Q: How can a nanobody grip a patch where greasy side chains lie among charged ones and backbone groups that need hydrogen-bond partners?

A: It has to cover the nonpolar atoms while making up for the water it strips from the polar ones. Here the surface belongs to a bacterial Dabb family protein. All structures and outcomes are computed, and none is measured in an experiment.

Q: Take these two chains, each numbered sequentially, with no antibody numbering scheme.

Target: MIKHLVFFKFTPETTEAQKQEFQAMLDGLPGKIAEIKSYQAGADVVRSARAFDFALIMDFENLADLEIYAKHEHHLPVVERSKGICAQVASVDFEYA

Starting nanobody: QVQLQESGGGLVQAGGSLRLSCAASGTDSTFDFMGWYRQAPGKERELVAGISYNGYANYADSVKSRFTISRDNAKNTVYLQMNSLKPEDTAVYYCAADDWLTPFESYWGQGTQVTVSS

In silico complex, binder last:
């Protein structure tokens, strides 16, 4: 199994409406992309100096399925949106049993 | 085929300045990350500076306040302005770019030599 973690830091200009729309786009992906085995996402609630603003967690069966997801037509709008509203995007992908 | 092409390296005296450029070709897409790495002889490659699509920059502590990264999204080009150069800045500087859309594919330039003499 593959755990896909993505952390987002929004720009200072990003509005709450834009953040809500972005989460709605992400929340819609499991229904459109069969390779997503599980999905969670949410805003950071601790607000430490080192914190990012928002995270998602997804599970995939293997690296091949992660690649299908990454290149999926329904994933592309999410990537383009993140470019418009995010100051940083960071990720970790790890294998587990 | 995506290609990154660096320019602007060379020999400079300590305290001097250089401006590196890196243009991406072979794609109509813009990257969510572009950045500069460097590698001195016998050392591991290290991140110098990175910049997001929206112009949000991050710097290694060793170059903070002396180096400025910028990008021109219309030209798919990233720049590194290096001021107050020190002999310890001597390295091969590599341009890098990637996109969340292609997480298995990071693109690298061939490198440009920067040599800072005392």

Each trial modifies the best design so far. What does F to R at position 104, in the binder's CDR3, do?

A: It scores below the start. An aromatic ring becomes a flexible cation, but neither design settles into a reliable pose, so contacts cannot explain the drop.

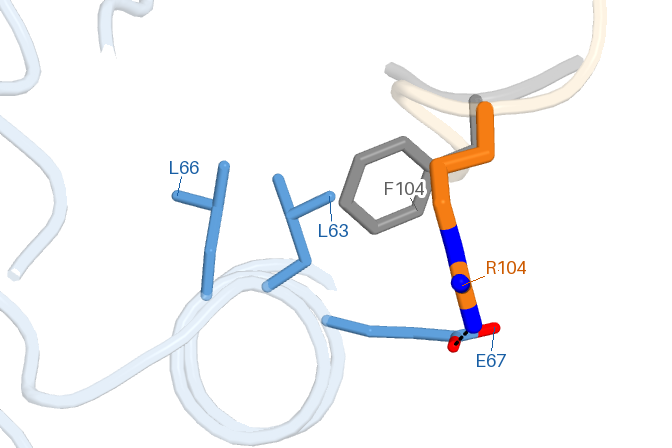
F to R at position 104 near target L63, L66 and E67, with the old side chain gray, the new one orange and target residues blue. Each close-up shows one of several predicted models, with close polar atoms joined by dashes; the text goes by what most predictions agree on, which may be fewer bonds.

Q: What about T to G at position 30 in CDR1, with D to A at position 99 in CDR3?

A: The pair ranks worse. Both mutations remove polar groups, and the binder's placement remains uncertain.

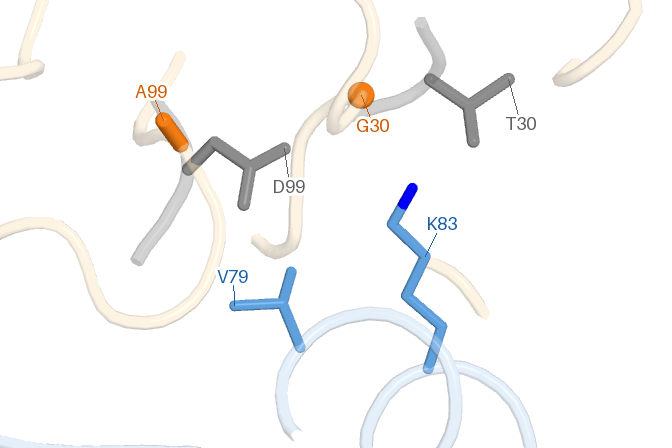
T to G at position 30 and D to A at position 99, with target V79 and K83.

Q: And Y to R at position 56, in CDR2?

A: That is predicted to bind worse. Trading the phenol ring for a positive charge yields no dependable contacts to interpret.

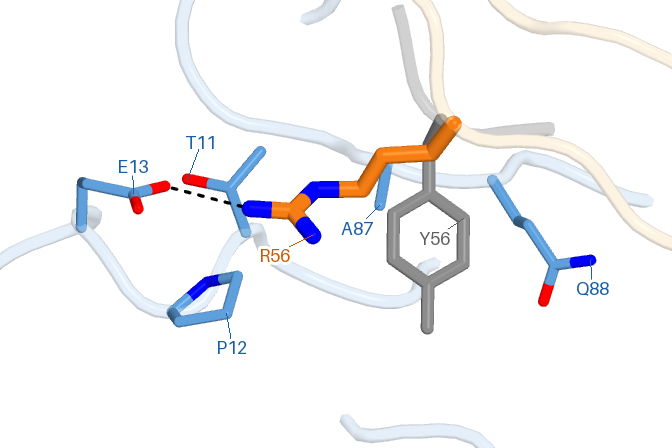
Y to R at position 56, with target T11, P12, E13, A87 and Q88.

Q: Suppose Y to F at position 56 comes with L to F at position 101, in CDR3?

A: This also ranks worse. One position loses a hydroxyl and the other gains bulk, but the pose is unresolved and their effects cannot be separated.

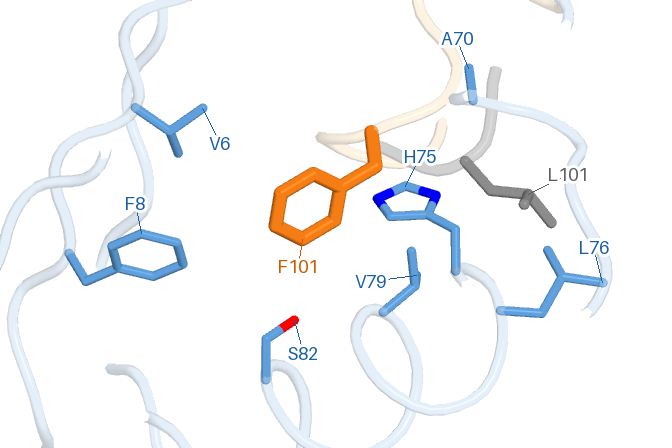
L to F at position 101, with target V6, F8, H75 and V79.

Q: How about Y to R at position 53 in CDR2, plus F to Y at position 104?

A: It scores below the start, which remains the best design so far. The added charge and hydroxyl bring no clear way of docking.

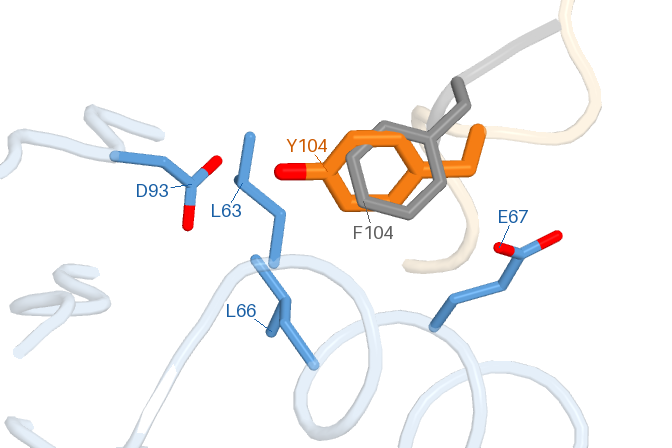
F to Y at position 104, with target L63, L66, E67 and D93.

Q: What happens with T to I at position 102, in CDR3?

A: It ranks better and is carried forward. A credible pose appears, with binder I102 against V79 on a target helix. Isoleucine keeps threonine's branching but replaces the hydroxyl with hydrocarbon, which probably suits a valine neighbor. In this pose, binder L101 also meets target F8, V78 and V79.

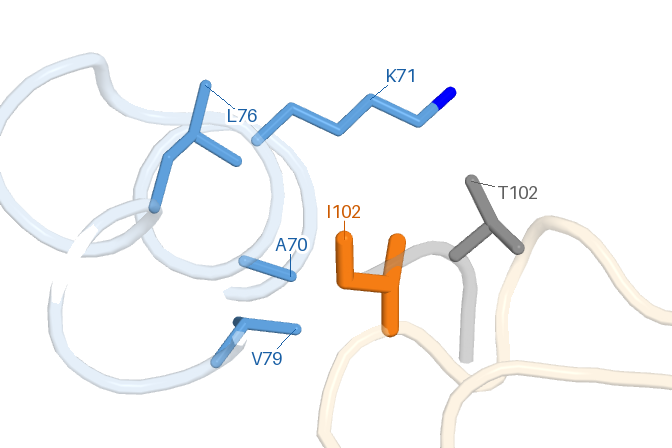
T to I at position 102, with target A70, K71, L76 and V79.

Q: From there, what about D to E at position 99 and W to H at position 100, both in CDR3?

A: The ranking is about level, so neither is kept. E99 preserves the salt bridge to target K83 but gives up D99's contact with V79. Where W100 lay against target A87, Q88 and V89, the smaller H100 touches only V89 and hydrogen-bonds to its backbone. Binder L101 gains target V6, while F104 loses A70 and E105 loses its salt bridge to K71. The gains and losses may cancel.

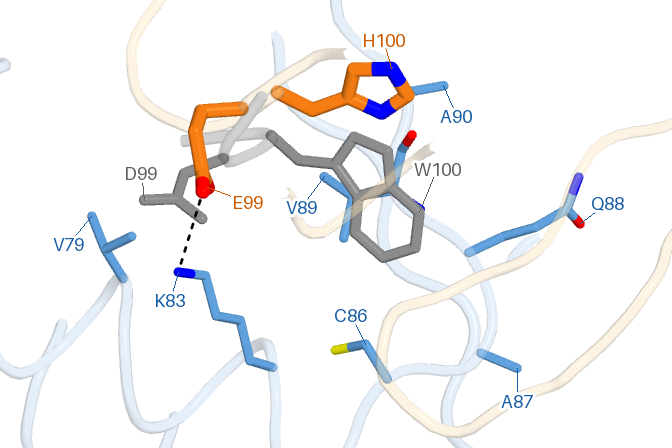
D to E at position 99 and W to H at position 100, with target K83, A87, Q88 and V89.

Q: Consider Y to K at position 53, L to W at position 101, I to V at position 102 and F to A at position 104.

A: That ranks far worse, and the pose becomes unreliable. Binder Y53 had rested on target K83, L101 and I102 on the nonpolar patch around V79, and F104 on L66, E67 and A70. Charge repulsion, crowding and lost packing are all plausible, but none is isolated.

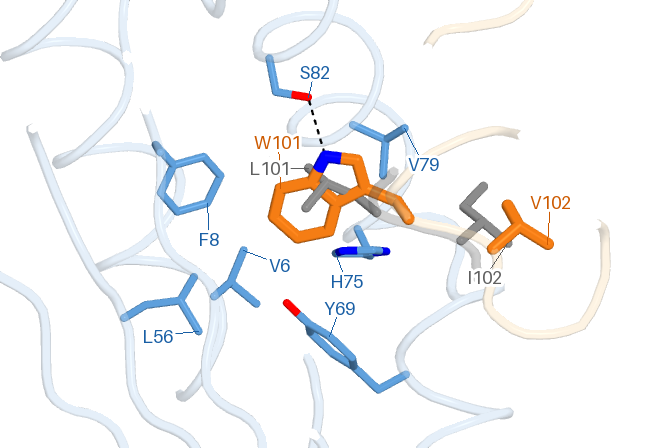
L to W at position 101 and I to V at position 102, with target V6, F8, H75 and V79.

Q: And N to Q at position 54 in CDR2, with I to F at position 102?

A: Predicted binding is far worse, with no stable placement. Binder N54 had hydrogen-bonded to the backbone of target K83 and G84, and I102 had met V79. The longer amide or the bulkier ring could be disturbing that fit.

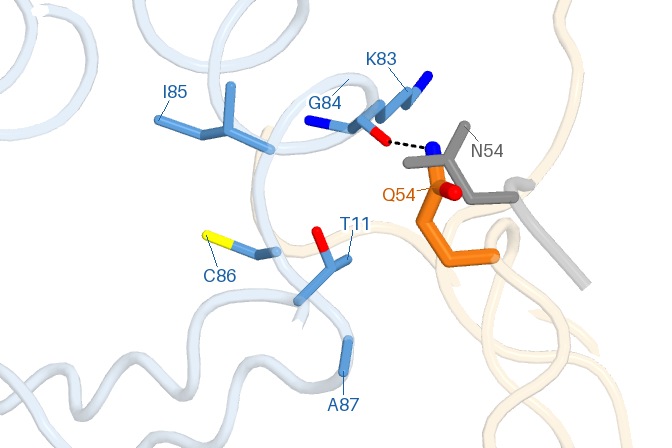
N to Q at position 54, with target T11, K83, G84 and A87.

Q: What does Y to L at position 56 do?

A: It ranks worse and leaves the pose in doubt. Binder Y56 had covered target T11, P12 and A87 and hydrogen-bonded to E13. Leucine offers neither the flat ring nor the hydroxyl, which may explain the loss.

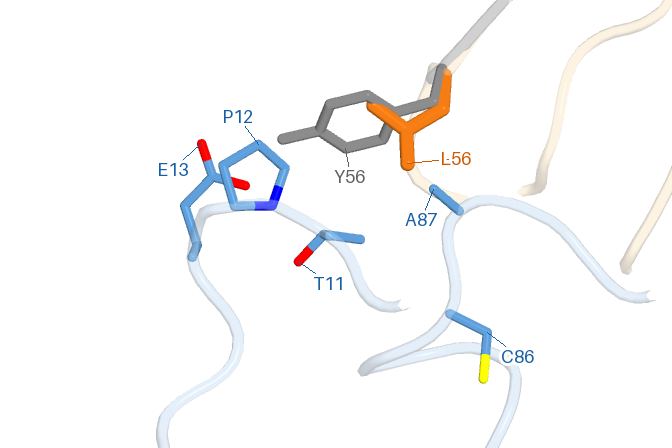
Y to L at position 56, laid onto the earlier design's pose, with target T11, P12, E13 and A87.

Q: What about D to S at position 32 in CDR1, with D to E at position 99?

A: This scores far above the best design so far and replaces it. Binder D32 had pressed against target K83, which S32 only grazes. E99 holds the salt bridge to K83 without touching V79, while binder F104 loses target A70 and E105 its bridge to K71. These contacts do not explain such a large gain. One acid near K83 may be enough, but neither mutation is tried alone.

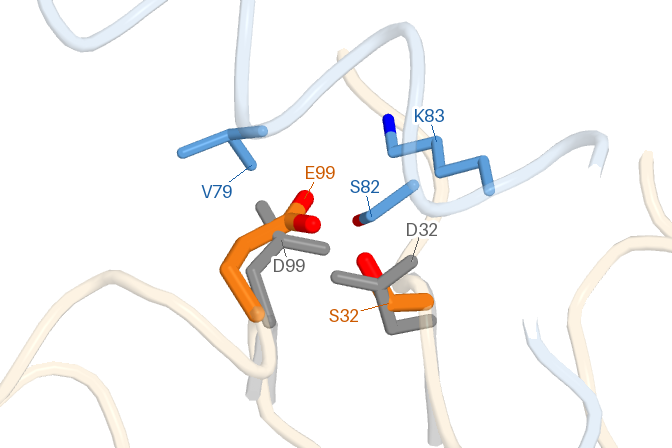
D to S at position 32 and D to E at position 99, with target V79, S82 and K83.

Q: On that design, take Y to L at position 56 and, in CDR3, L to G at position 101, I to H at position 102 and P to L at position 103.

A: The result ranks far worse, with no trustworthy pose. Glycine removes the side chain that met target F8, V78 and V79, and histidine brings polarity to where I102 met A70 and V79. The Y56 ring also goes, as does the rigid P103, which brushed target L66 and A70. Any of these could contribute.

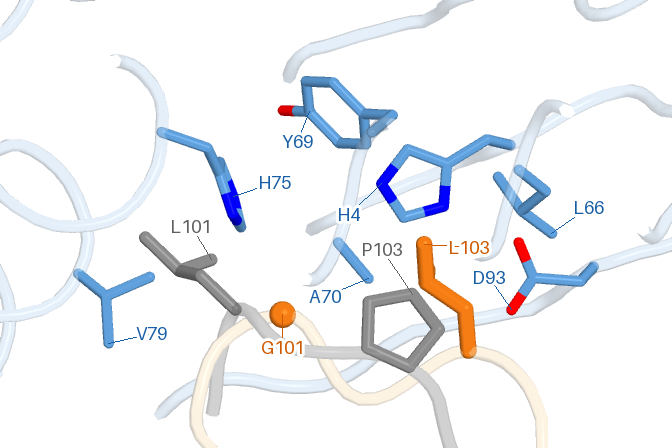
L to G at position 101 and P to L at position 103, with target L66, A70, H75 and V79.

Q: How do N to D at position 54 and L to R at position 101 fare?

A: They score far below the best design so far, and the docking turns uncertain. Aspartate cannot donate a hydrogen bond as N54 probably did to the backbone of target G84. Arginine brings charge to the patch of F8, V78 and V79. Either could be costly.

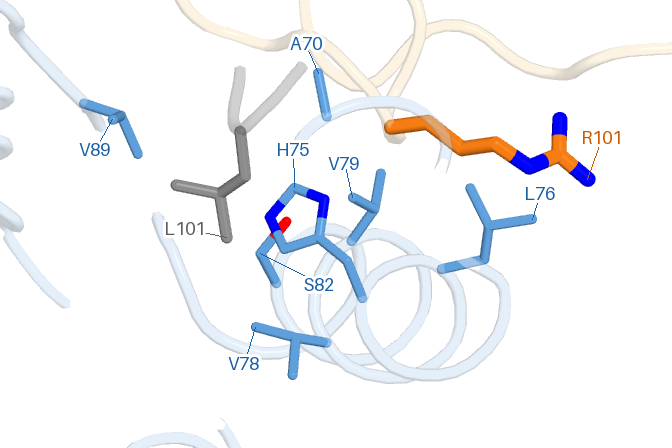
L to R at position 101, laid onto the earlier design's pose, with target H75, V78, V79 and V89.

Q: And S to N at position 52, in CDR2, by itself?

A: It is predicted to bind far worse, and no firm pose remains. Binder S52 only skimmed target C86 and A87. The larger amide may not fit with its present neighbors, though that slight contact offers little explanation.

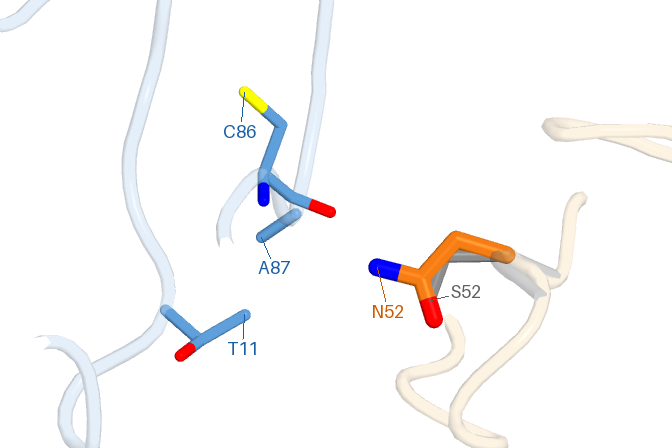
S to N at position 52, laid onto the earlier design's pose, with target T11, C86 and A87.

Q: What of N to Y at position 54, W to V at position 100, L to S at position 101 and P to D at position 103?

A: Together they rank far worse and lose the defined pose. Binder W100 had spanned target S82 and C86 through V89, more than valine is likely to cover. The N54 amide that bonded to target G84 also goes, and two nonpolar CDR3 residues turn polar, so no single cause stands out.

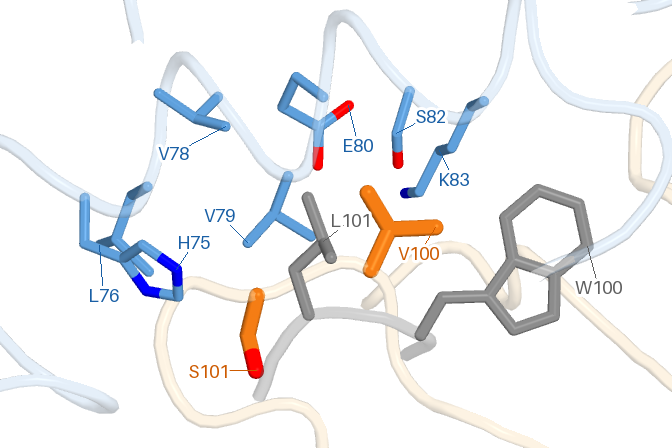
W to V at position 100 and L to S at position 101, with target V78, V79, S82 and K83.

Q: What about just L to M at position 101?

A: It scores far below the best design so far. M101 still touches target F8 and V79 but misses V78. Both side chains are hydrophobic, so leucine's branched shape seems to matter, consistent with every other variant carrying a replacement here.

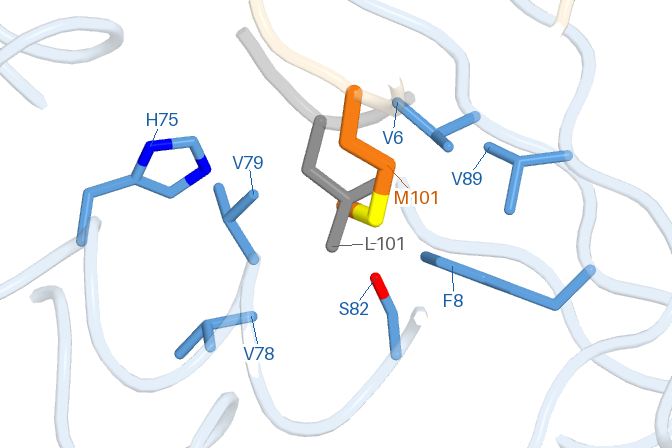
L to M at position 101, with target V6, F8, V78 and V79.

Q: And F to E at position 33 in CDR1, S to N at position 52, N to Q at position 54 and S to E at position 106 in CDR3?

A: This ranks better and is kept. N52 now hydrogen-bonds to the backbone of target A87. Q54 adds the backbone of K83 to that of G84 and leans on T11. Positions 33 and 106 make no lasting target contact before or after. Elsewhere, binder S32 settles against target K83, W100 hydrogen-bonds to S82 and E105 touches K71, while Y56 loses P12 and W100 loses A87.

N52 alone ranked far worse, as did Q54 paired with F102, so their value appears to depend on their company. The two amides may fit together, but the new glutamates could also contribute.

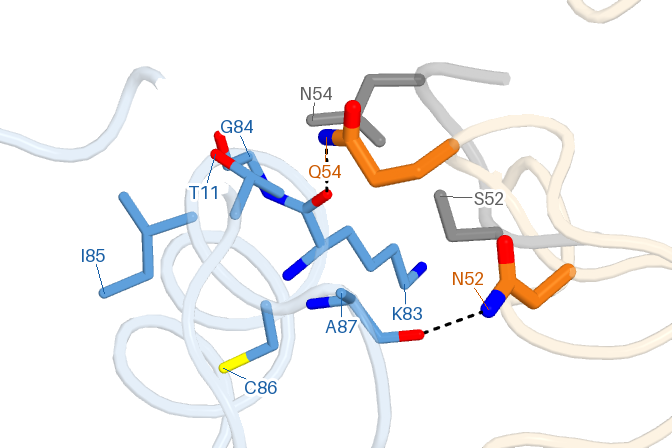
S to N at position 52 and N to Q at position 54, with target T11, K83, G84 and A87.

Q: Which design is best overall?

A: That last one, which ranks far better than the start and has a confidently predicted interface. It carries S32, E33, N52, Q54, E99, I102 and E106.

Final nanobody: QVQLQESGGGLVQAGGSLRLSCAASGTDSTFSEMGWYRQAPGKERELVAGINYQGYANYADSVKSRFTISRDNAKNTVYLQMNSLKPEDTAVYYCAADEWLIPFEEYWGQGTQVTVSS

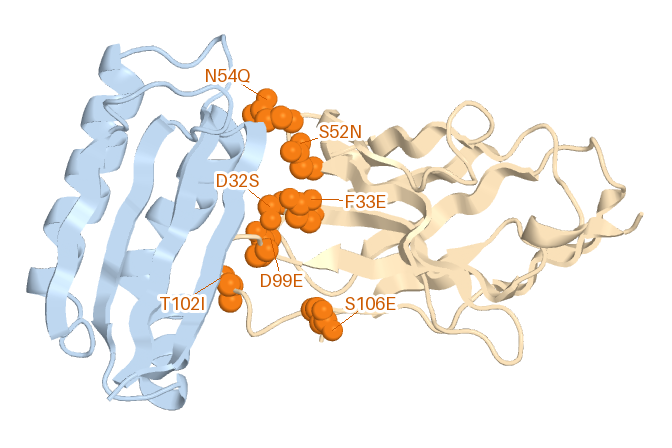
The final complex, with the target pale blue, the binder pale orange and side chains that differ from the start as orange spheres.

Q: What does this target want from a binder?

A: The predictions favor a hydrophobic CDR3 core: branched L101 against target F8, V78 and V79, with I102 also on V79. Aromatic rings flank it, W100 over target S82, C86 and V89, and F104 over L66, E67 and A70.

Around that core, they favor polar partners. Target K83 takes a salt bridge from binder E99, packing from S32 and Y53, and a hydrogen bond involving the backbone at T30. The CDR2 amides N52 and Q54 bond to the target backbone at A87, K83 and G84, with Y56 resting on A87.

They argue against replacing L101, even with methionine, putting a polar residue at position 102, swapping Y56 for leucine or arginine, or introducing N52 on its own.